# Mutations at the interface of a minibinder with an Alteromonas HPr domain-containing protein

The starting design is a helical minibinder of 71 residues, and the modelling finds no reliable way to seat it on its target, an HPr domain-containing protein from Alteromonas. All structures and effects on binding described here are computed, and would have to be confirmed by experiment.

Target sequence, which may be a single domain of the protein: MIEYCKMPALLIEPLRRNILAKTPRIHMRNAYQLQYIAKSANLNLSLKNTRTERNANLTDVFELMLLGVRPNDMLELKVHIDDGQEHSKPVDDVIADVEQVLMTP

Starting binder sequence: SDEEFERIAELLREGRIREARRALRRLARRGPEEVFEELFRRVEAGFNEREIRRAARVLSRIFNWFFYGSQ

Predicted structure:
């Protein structure tokens, strides 16, 4: 059997989504909602506030609050997918849930 | 209850986690989210950046105990 040249392994890059924040700030209640979304989906999610350059894992409520989010800040959501990771929910639905929290005034 | 928040903030600065947790349990009976938020606001305003990061890690552990630790 003749094998073709082996394709290079594709690097798994995080999925990225830019989110324009509408929330006045991240406070305990909406940070807790974000934590719940990440934990229930069993996904490794992080947010970066492009203005403050701060990063937060969604499973850490106080890191989320330290992002310094203001209305109309551009946030970068990253979904980190590891090989062999099982997902309990489609990634696009999880991203939509996160967007809904951050875009609620 | 300014005195209670200041006491808990100092316990966090000193790394006295068990005492901070007990004081937070007493204070948080009426509205745990608002209590954690006010405490964090005081920490953020009064601590230097290294102290804030340490306090945030401790508060995250206490928070998880409050909302997940009796599962």
């Amino acid at each position: 059997m003749i094998e073709y040249c082996k394709m290079p392994a594709l690097l798994i890059e995080p999925l990225r989504r830019n989110i324009l924040a509408k929330t006045p700030r991240i406070h305990m209640r909406n940070a807790y909602q974000l934590q719940y979304i990440a934990k229930s989906a069993n996904l490794n999610l992080s947010l970066k506030n492009t203005r403050t350059e701060r990063n937060a894992n969604l499973t850490d409520v106080f890191e989320l609050m330290l992002l310094g989010v203001r209305p109309n800040d551009m946030l970068e959501l990253k979904v980190h997918i590891d090989d062999g990771q099982e997902h309990s929910k489609p990634v696009d639905d999880v991203i939509a849930d996160v967007e809904q929290v951050l875009m609620t005034p | 209850s300014d005195e209670e928040f200041e006491r808990i903030a100092e316990l966090l600065r000193e790394g006295r986690i068990r005492e901070a947790r007990r004081a937070l349990r007493r204070l948080a009976r009426r509205g745990p989210e608002e209590v954690f938020e006010e405490l964090f606001r005081r920490v953020e305003a009064g601590f230097n950046e290294r102290e804030i990061r340490r306090a945030a890690r401790v508060l995250s552990r206490i928070f998880n105990w409050f909302f997940y630790g009796s599962q």

Each design is made from, and compared with, the best one so far, called the incumbent. All mutations are in the binder.

## Helix 3 of the binder

Design 1 carries E33K, which reverses the charge of a helix 3 glutamate that has no assignable partner on the target. The mutation is predicted to be neutral, and the starting design remains the incumbent. The binder's placement is still uncertain with Lys33, and the sign of the charge here appears to matter little.

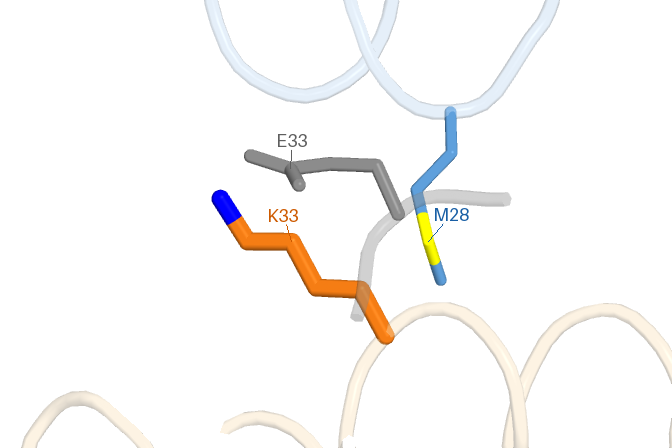
Close-up of E33K with target Met28, showing the old side chain in gray, the new one in orange and the target in blue. These views use one predicted model apiece and draw its polar contacts as dashes; some don't hold up in repeat predictions, and the text doesn't count them.

Design 2 trims the same glutamate to a methyl group with E33A. Predicted affinity is about the same, and the mutation is not kept. No dependable pose emerges, which suggests that the carboxylate of Glu33 is not the sole obstacle to docking.

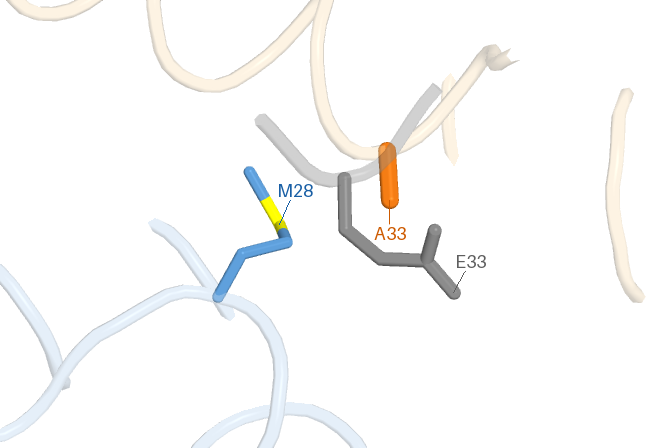
E33A, shown with target Met28.

## Helix 4 alongside helix 3

Design 3, F36M/E37Y/N64K, replaces an aromatic and an acidic residue in helix 3 and an amide in helix 4, none with established contacts. The combination is predicted to be deleterious and is discarded. The complex remains ill defined, so the loss cannot be traced to any one mutation.

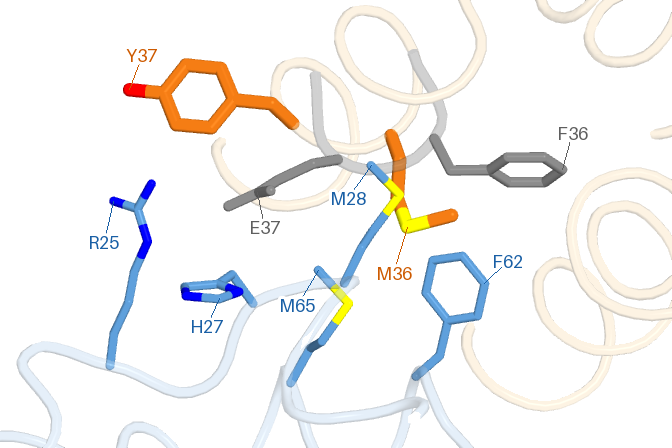
F36M and E37Y, with target Arg25, His27, Met28, Phe62 and Met65.

Design 4 introduces L59S, putting a small hydroxyl side chain in place of a helix 4 leucine whose partners are unresolved. Predicted affinity is lower, and Leu59 stays. There are no trustworthy contacts to explain this, although serine offers less nonpolar surface and has a lower helix propensity than leucine.

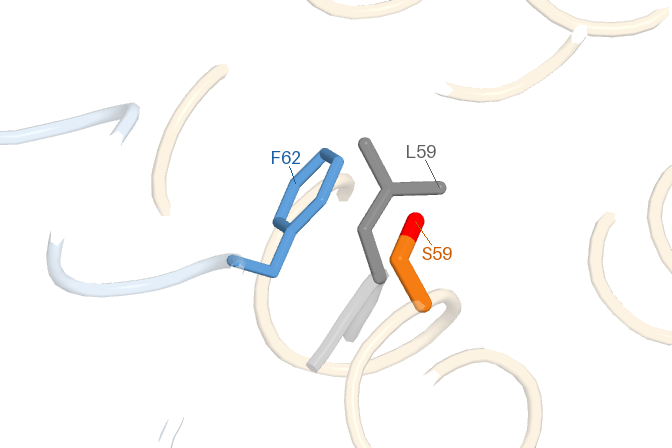
L59S with target Phe62, the old binder superposed on the new pose.

In design 5, A56R exchanges a compact helix 4 alanine, also without known contacts, for a long cationic residue. The mutation is predicted to be deleterious and is dropped. Either the bulk or the charge of Arg56 could be responsible, and the uncertain pose cannot distinguish them.

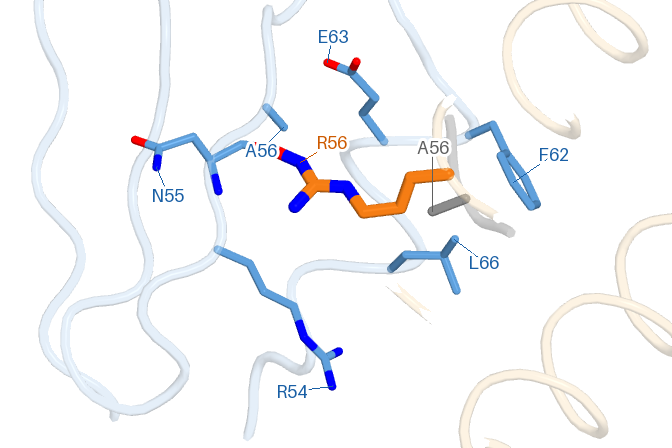
A56R with target Arg54, Asn55, Ala56, Phe62, Glu63 and Leu66, the old binder superposed on the new pose.

Design 6, F40L/L59K/F63A, alters hydrophobic residues on both helices, none yet located against the target. Its predicted affinity falls below that of the incumbent, which stands. Docking stays unresolved, but removing two aromatic rings and adding a charge plausibly depletes the nonpolar surface available for folding or binding.

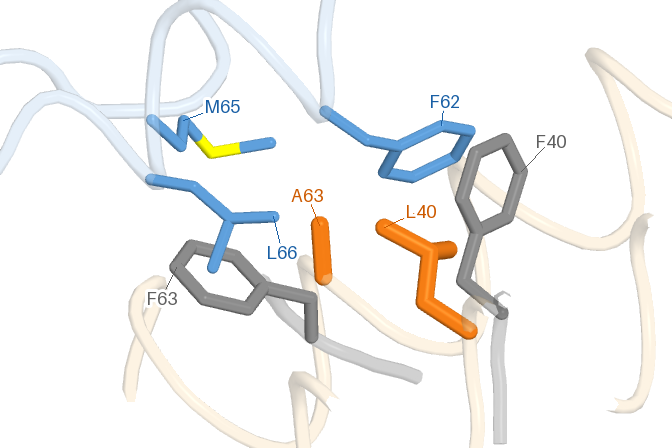
F63A and F40L with target Phe62, Met65 and Leu66, the old binder overlaid on the new pose.

Design 7 makes F36L alone, turning an aromatic residue with no defined partner into an aliphatic one. The change is predicted to be neutral and is not adopted. Because neither version settles on the target, the result says little about what a formed interface would need here.

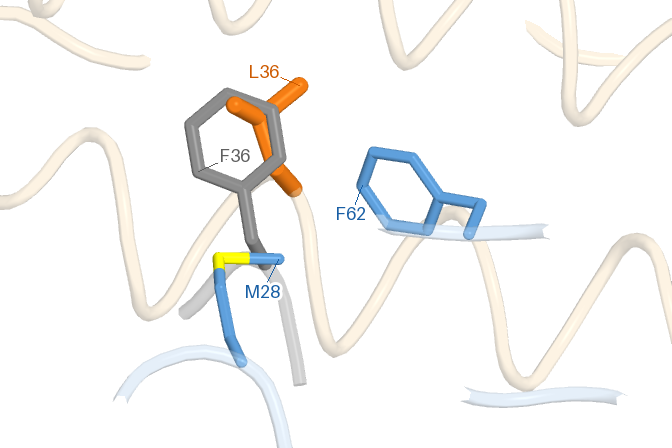
F36L, shown with target Met28 and Phe62.

Design 8, L59Y/S60F/F63Q, redistributes aromatic bulk along a stretch of helix 4 whose contacts are undetermined, adding rings at positions 59 and 60 and removing one at 63. The set is predicted to be deleterious and is rejected. No reliable structure accounts for the result, though extra aromatic content in itself appears insufficient.

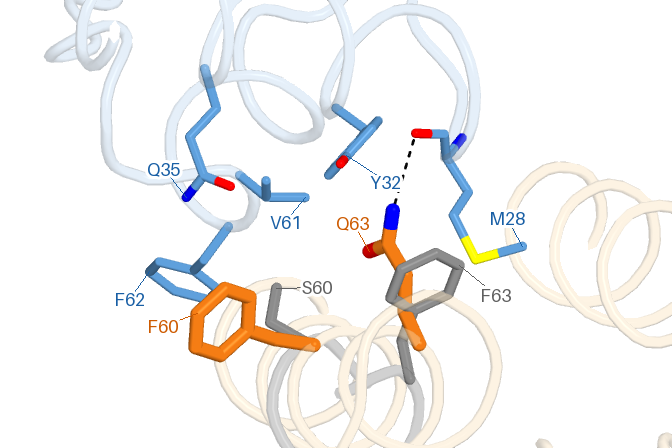
F63Q and S60F with target Met28, Tyr32, Gln35, Val61 and Phe62, the old binder overlaid on the new pose.

Design 9 returns to binder Leu59, still without an assigned partner, and makes it acidic with L59E. Predicted affinity is lower, so leucine is retained. The pose is again doubtful, but together with L59S the result suggests a preference for a nonpolar side chain.

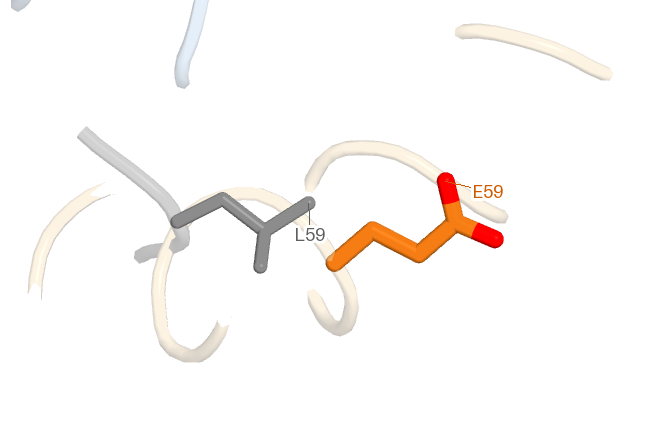
L59E, with the old binder superposed on the new pose and no target residue near enough to be drawn.

Design 10, F40L/L59V/F67L, makes three residues of unknown placement smaller while keeping them hydrophobic. These mutations are predicted to be deleterious as a group, and the incumbent is unchanged. With no credible pose to consult, reduced packing surface and the poorer helix propensity of valine are both possible causes.

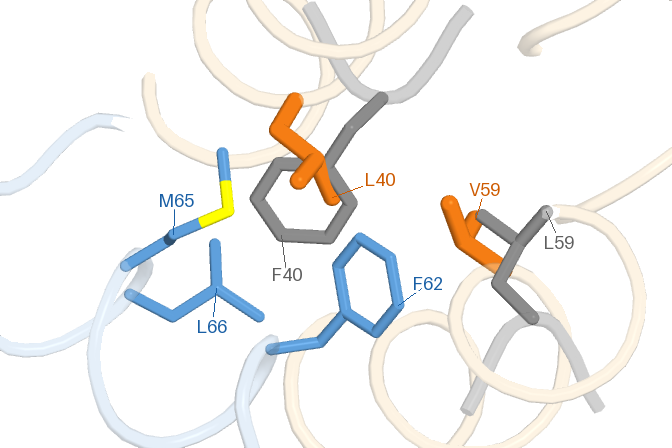
F40L and L59V, with target Phe62, Met65 and Leu66.

Design 11 carries E33L, replacing binder Glu33, which has no defined contacts, with a branched nonpolar residue. The modelled interface improves greatly, and this design becomes the incumbent. The binder now takes a well-defined pose in which Leu33 rests against target Met28 and Tyr32. Since neither lysine nor alanine has this effect, the gain probably comes from adding hydrophobic surface of suitable size, beyond merely removing a negative charge.

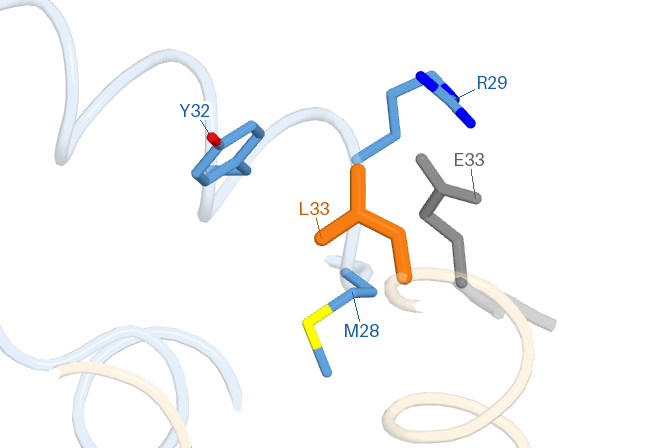
E33L, shown with target Met28, Arg29 and Tyr32.

## The nonpolar patch around target Met28 and Phe62

Design 12 adds L59F to the Leu33 background, enlarging a leucine that lies against target Phe62. Predicted affinity is much lower, and the mutation is discarded. Phe59 still meets target Phe62, and binder Glu37 gains a salt bridge to target Arg25, so the contacts alone do not explain the loss. Given the serine and glutamate results, position 59 seems to need the shape of leucine as well as its hydrophobicity.

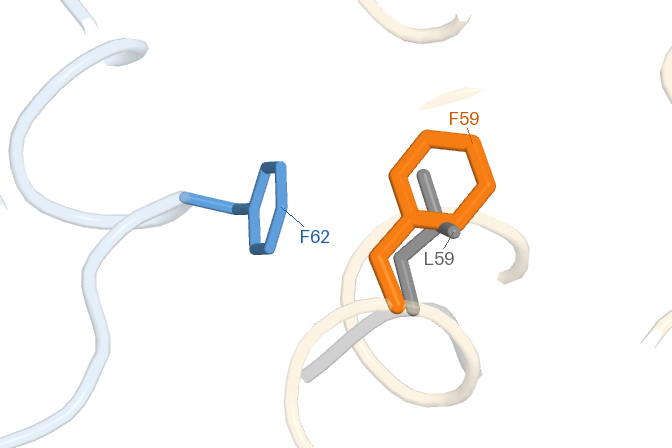
L59F, shown with target Phe62.

Design 13 is L33F/F40L/E49Y. In the incumbent, Leu33 contacts target Met28 and Tyr32, Phe40 covers target Phe62, Met65 and Leu66, and Glu49 forms a salt bridge with target Arg54. The modelled interface deteriorates sharply, and none of the mutations is kept. Phe33 and Leu40 retain their predecessors' partners, Tyr49 leans on target Arg54 without pairing its charge, and binder Glu44 comes into contact with target Leu66. The missing salt bridge or a poorer fit at either nonpolar position could underlie the decline.

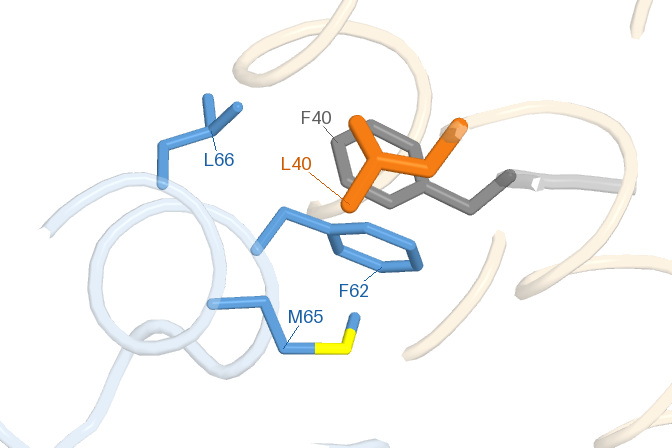
F40L, with target Phe62, Met65 and Leu66.

Design 14 applies F36L to the present incumbent, in which Phe36 only grazes target Met28 and Phe62. The mutation is predicted to be strongly deleterious, and Phe36 stays. Leu36 packs against target Met28 but no longer reaches target Phe62, a small change for so large an effect. The ring may fill space between these residues or support neighbouring binder side chains. Such a role would show only once the binder is docked, which could explain why the same mutation is neutral in design 7.

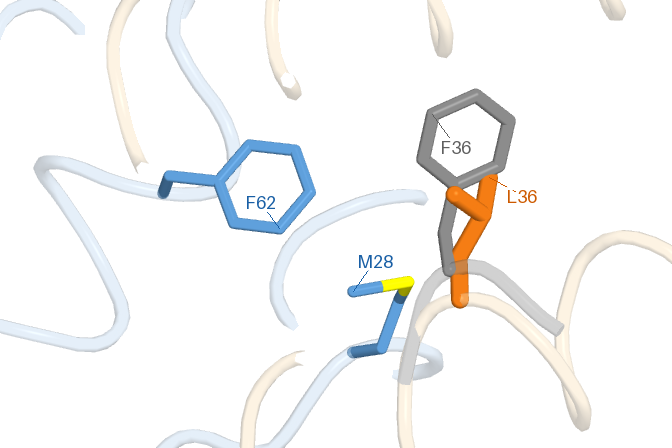
F36L in the Leu33 background, with target Met28 and Phe62.

Design 15, F40A/F63Y/W65F, changes three aromatic residues. Phe40 sits on target Phe62, Met65 and Leu66, Phe63 nestles among target Met28, Tyr32, Val61 and Phe62, and Trp65 has no persistent partner on the target. Predicted affinity is far lower, and the incumbent stands. Ala40 reaches only target Met65, while Tyr63 hydrogen-bonds to target Tyr32 but leaves target Val61.

Other contacts shift as well. Binder Asn64 loses its hydrogen bond to target Gln35, and Phe67 and Tyr68 stop packing against target Tyr32 and Gln35, respectively. In helix 3, Val43 meets target Leu66 and Glu44 pairs with target Arg70, while Arg41 approaches the like charge of target Arg25. The pattern suggests that the binder tilts at the expense of helix 4, although no single mutation can be held responsible.

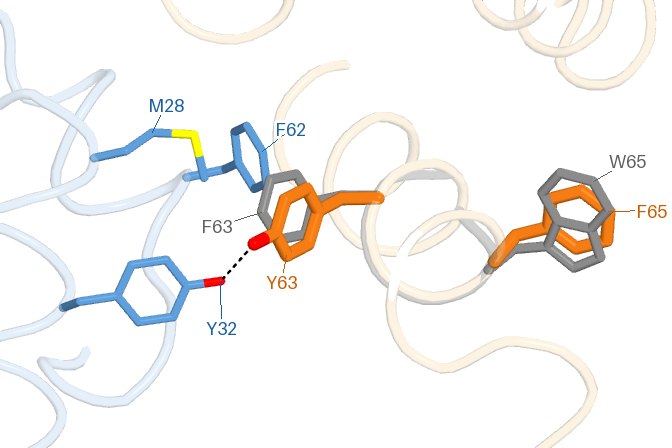
F63Y and W65F with target Met28, Tyr32 and Phe62, the old binder superposed on the new pose.

## Target Tyr32 and the margins of the patch

Design 16 introduces F67M near the end of helix 4, where the phenylalanine touches target Tyr32. The mutation is predicted to be beneficial and joins E33L in the incumbent. Met67 keeps the contact with target Tyr32. Elsewhere, binder Phe36 settles onto target Met28, and Glu37 trades a hydrogen bond to the backbone of that methionine for a salt bridge with target Arg25. The flexible thioether may adapt to the tyrosine more readily than a rigid ring does, letting helix 3 seat more closely.

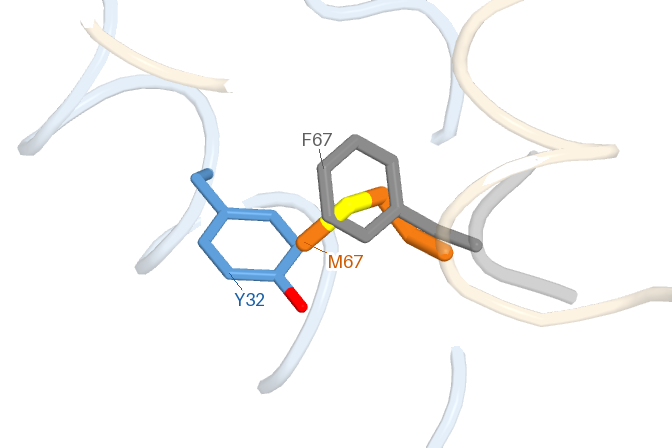
F67M, shown with target Tyr32.

Design 17 is L33Y/F36L/S60A. Beforehand, Leu33 lies on target Met28 and Tyr32, Phe36 on target Met28 and Phe62, and Ser60 hydrogen-bonds to target Asp60. The modelled interface deteriorates severely, and the design is rejected. The binder can no longer be placed reliably, so no new contacts can be assigned. F36L is a plausible contributor in view of design 14, but the larger, more polar Tyr33 and the missing serine hydroxyl may also matter.

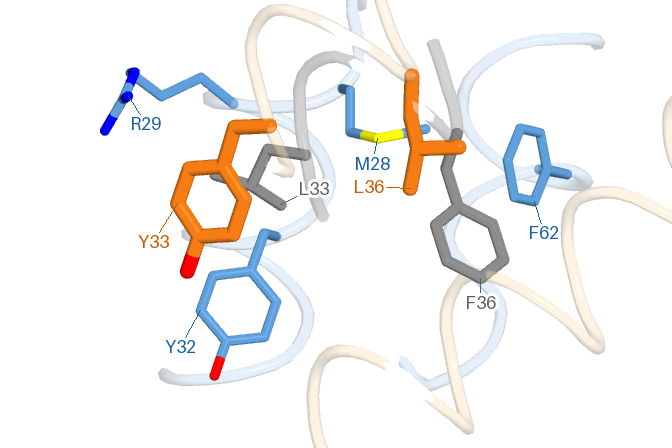
L33Y and F36L, with target Met28, Arg29, Tyr32 and Phe62.

Design 18, E44Q/S60E/S70E, alters polar residues. Glu44 brushes target Leu66, Ser60 hydrogen-bonds to target Asp60, and Ser70, in the C-terminal loop, makes no lasting contact. Predicted affinity is higher, and all three mutations pass into the incumbent. Gln44 packs against target Leu66, and Glu70 forms a salt bridge with target Lys39. Glu60 lies against target Asp60 and Phe62 and hydrogen-bonds to target Gln35 and to the backbone of target Val61 and Phe62.

Binder Leu33 also extends to target Arg29, and Glu37 touches target His27 and regains its bond to the target Met28 backbone, whereas Glu49 loses its salt bridge to target Arg54. Backbone NH groups are good partners for a carboxylate, which may offset the repulsion between binder Glu60 and target Asp60. The individual contributions of the three mutations are not separated.

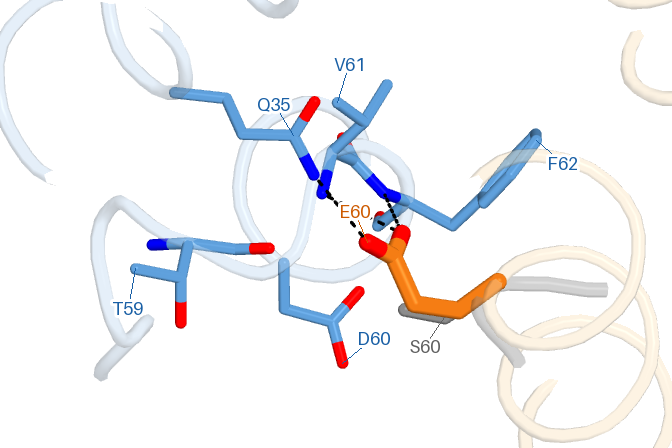
S60E, with target Gln35, Thr59, Asp60, Val61 and Phe62.

Design 19, L33A/E37Y/F40S, runs along one face of helix 3. Leu33 contacts target Met28, Arg29 and Tyr32, and Phe40 contacts target Phe62, Met65 and Leu66. Between them, Glu37 pairs with target Arg25, lies against target His27 and Met28, and hydrogen-bonds to the backbone of the latter. The combination is predicted to be highly deleterious and is not kept. The defined pose disappears, probably because two hydrophobic anchors and an orienting carboxylate are removed together. This agrees with design 2, in which Ala33 also fails to support docking.

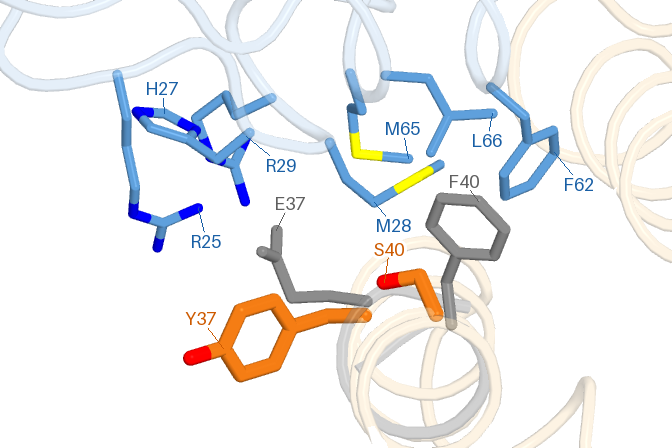
E37Y and F40S with target Arg25, His27, Met28, Arg29, Phe62, Met65 and Leu66, the variant superposed on the earlier design's pose.

## The complete interface

The best design overall is design 18, which differs from the start by E33L/E44Q/S60E/F67M/S70E. Its predicted affinity is far higher than that of the starting design, and its interface is modelled with confidence.

Final binder sequence: SDEEFERIAELLREGRIREARRALRRLARRGPLEVFEELFRRVQAGFNEREIRRAARVLERIFNWFMYGEQ

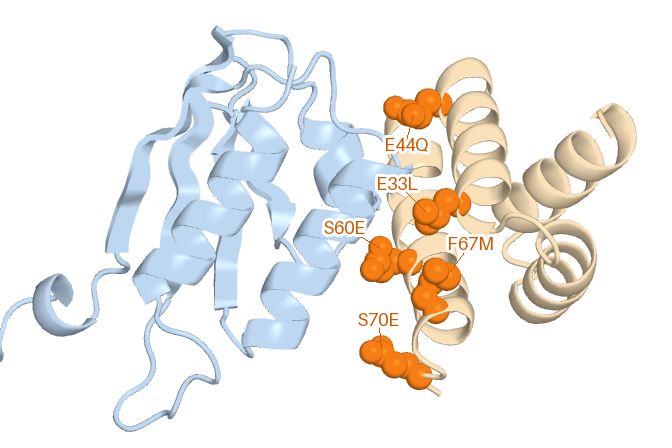
The whole final complex, with the target in pale blue, the binder in pale orange and the side chains that differ from the start as orange spheres.

The predictions favor a binder whose helices 3 and 4 cover the nonpolar surface formed by target Met28, Tyr32, Val61, Phe62, Met65 and Leu66. Single mutations give the clearest support for leucine at binder positions 33 and 59, phenylalanine at 36 and methionine at 67. Binder Phe40 and Phe63 span much of this surface, and every design that replaces either is predicted to be worse, although each is changed only alongside other residues. Binder Gln44 and Ile52 complete the packing at target Leu66.

Around this core, the favored design matches the target's polar groups. Binder Glu34, Glu37 and Glu70 pair with target Arg29, Arg25 and Lys39, respectively. Binder Glu60, Asn64 and Tyr68 hydrogen-bond to target Gln35, and Glu37 and Glu60 also engage the target backbone. The case for these polar residues rests on modelled contacts and combined mutations.

The predictions argue against charged or very small residues at binder position 33, polar or aromatic residues at 59, arginine at 56, and shrinking the phenylalanines at 36, 40 and 63. Hydrophobicity alone is a poor guide, since exchanging leucine and phenylalanine at position 36 or 59 of the docked binder greatly lowers predicted affinity. What the models favor is a nonpolar core of closely matched shape, bordered by acidic and hydrogen-bonding side chains.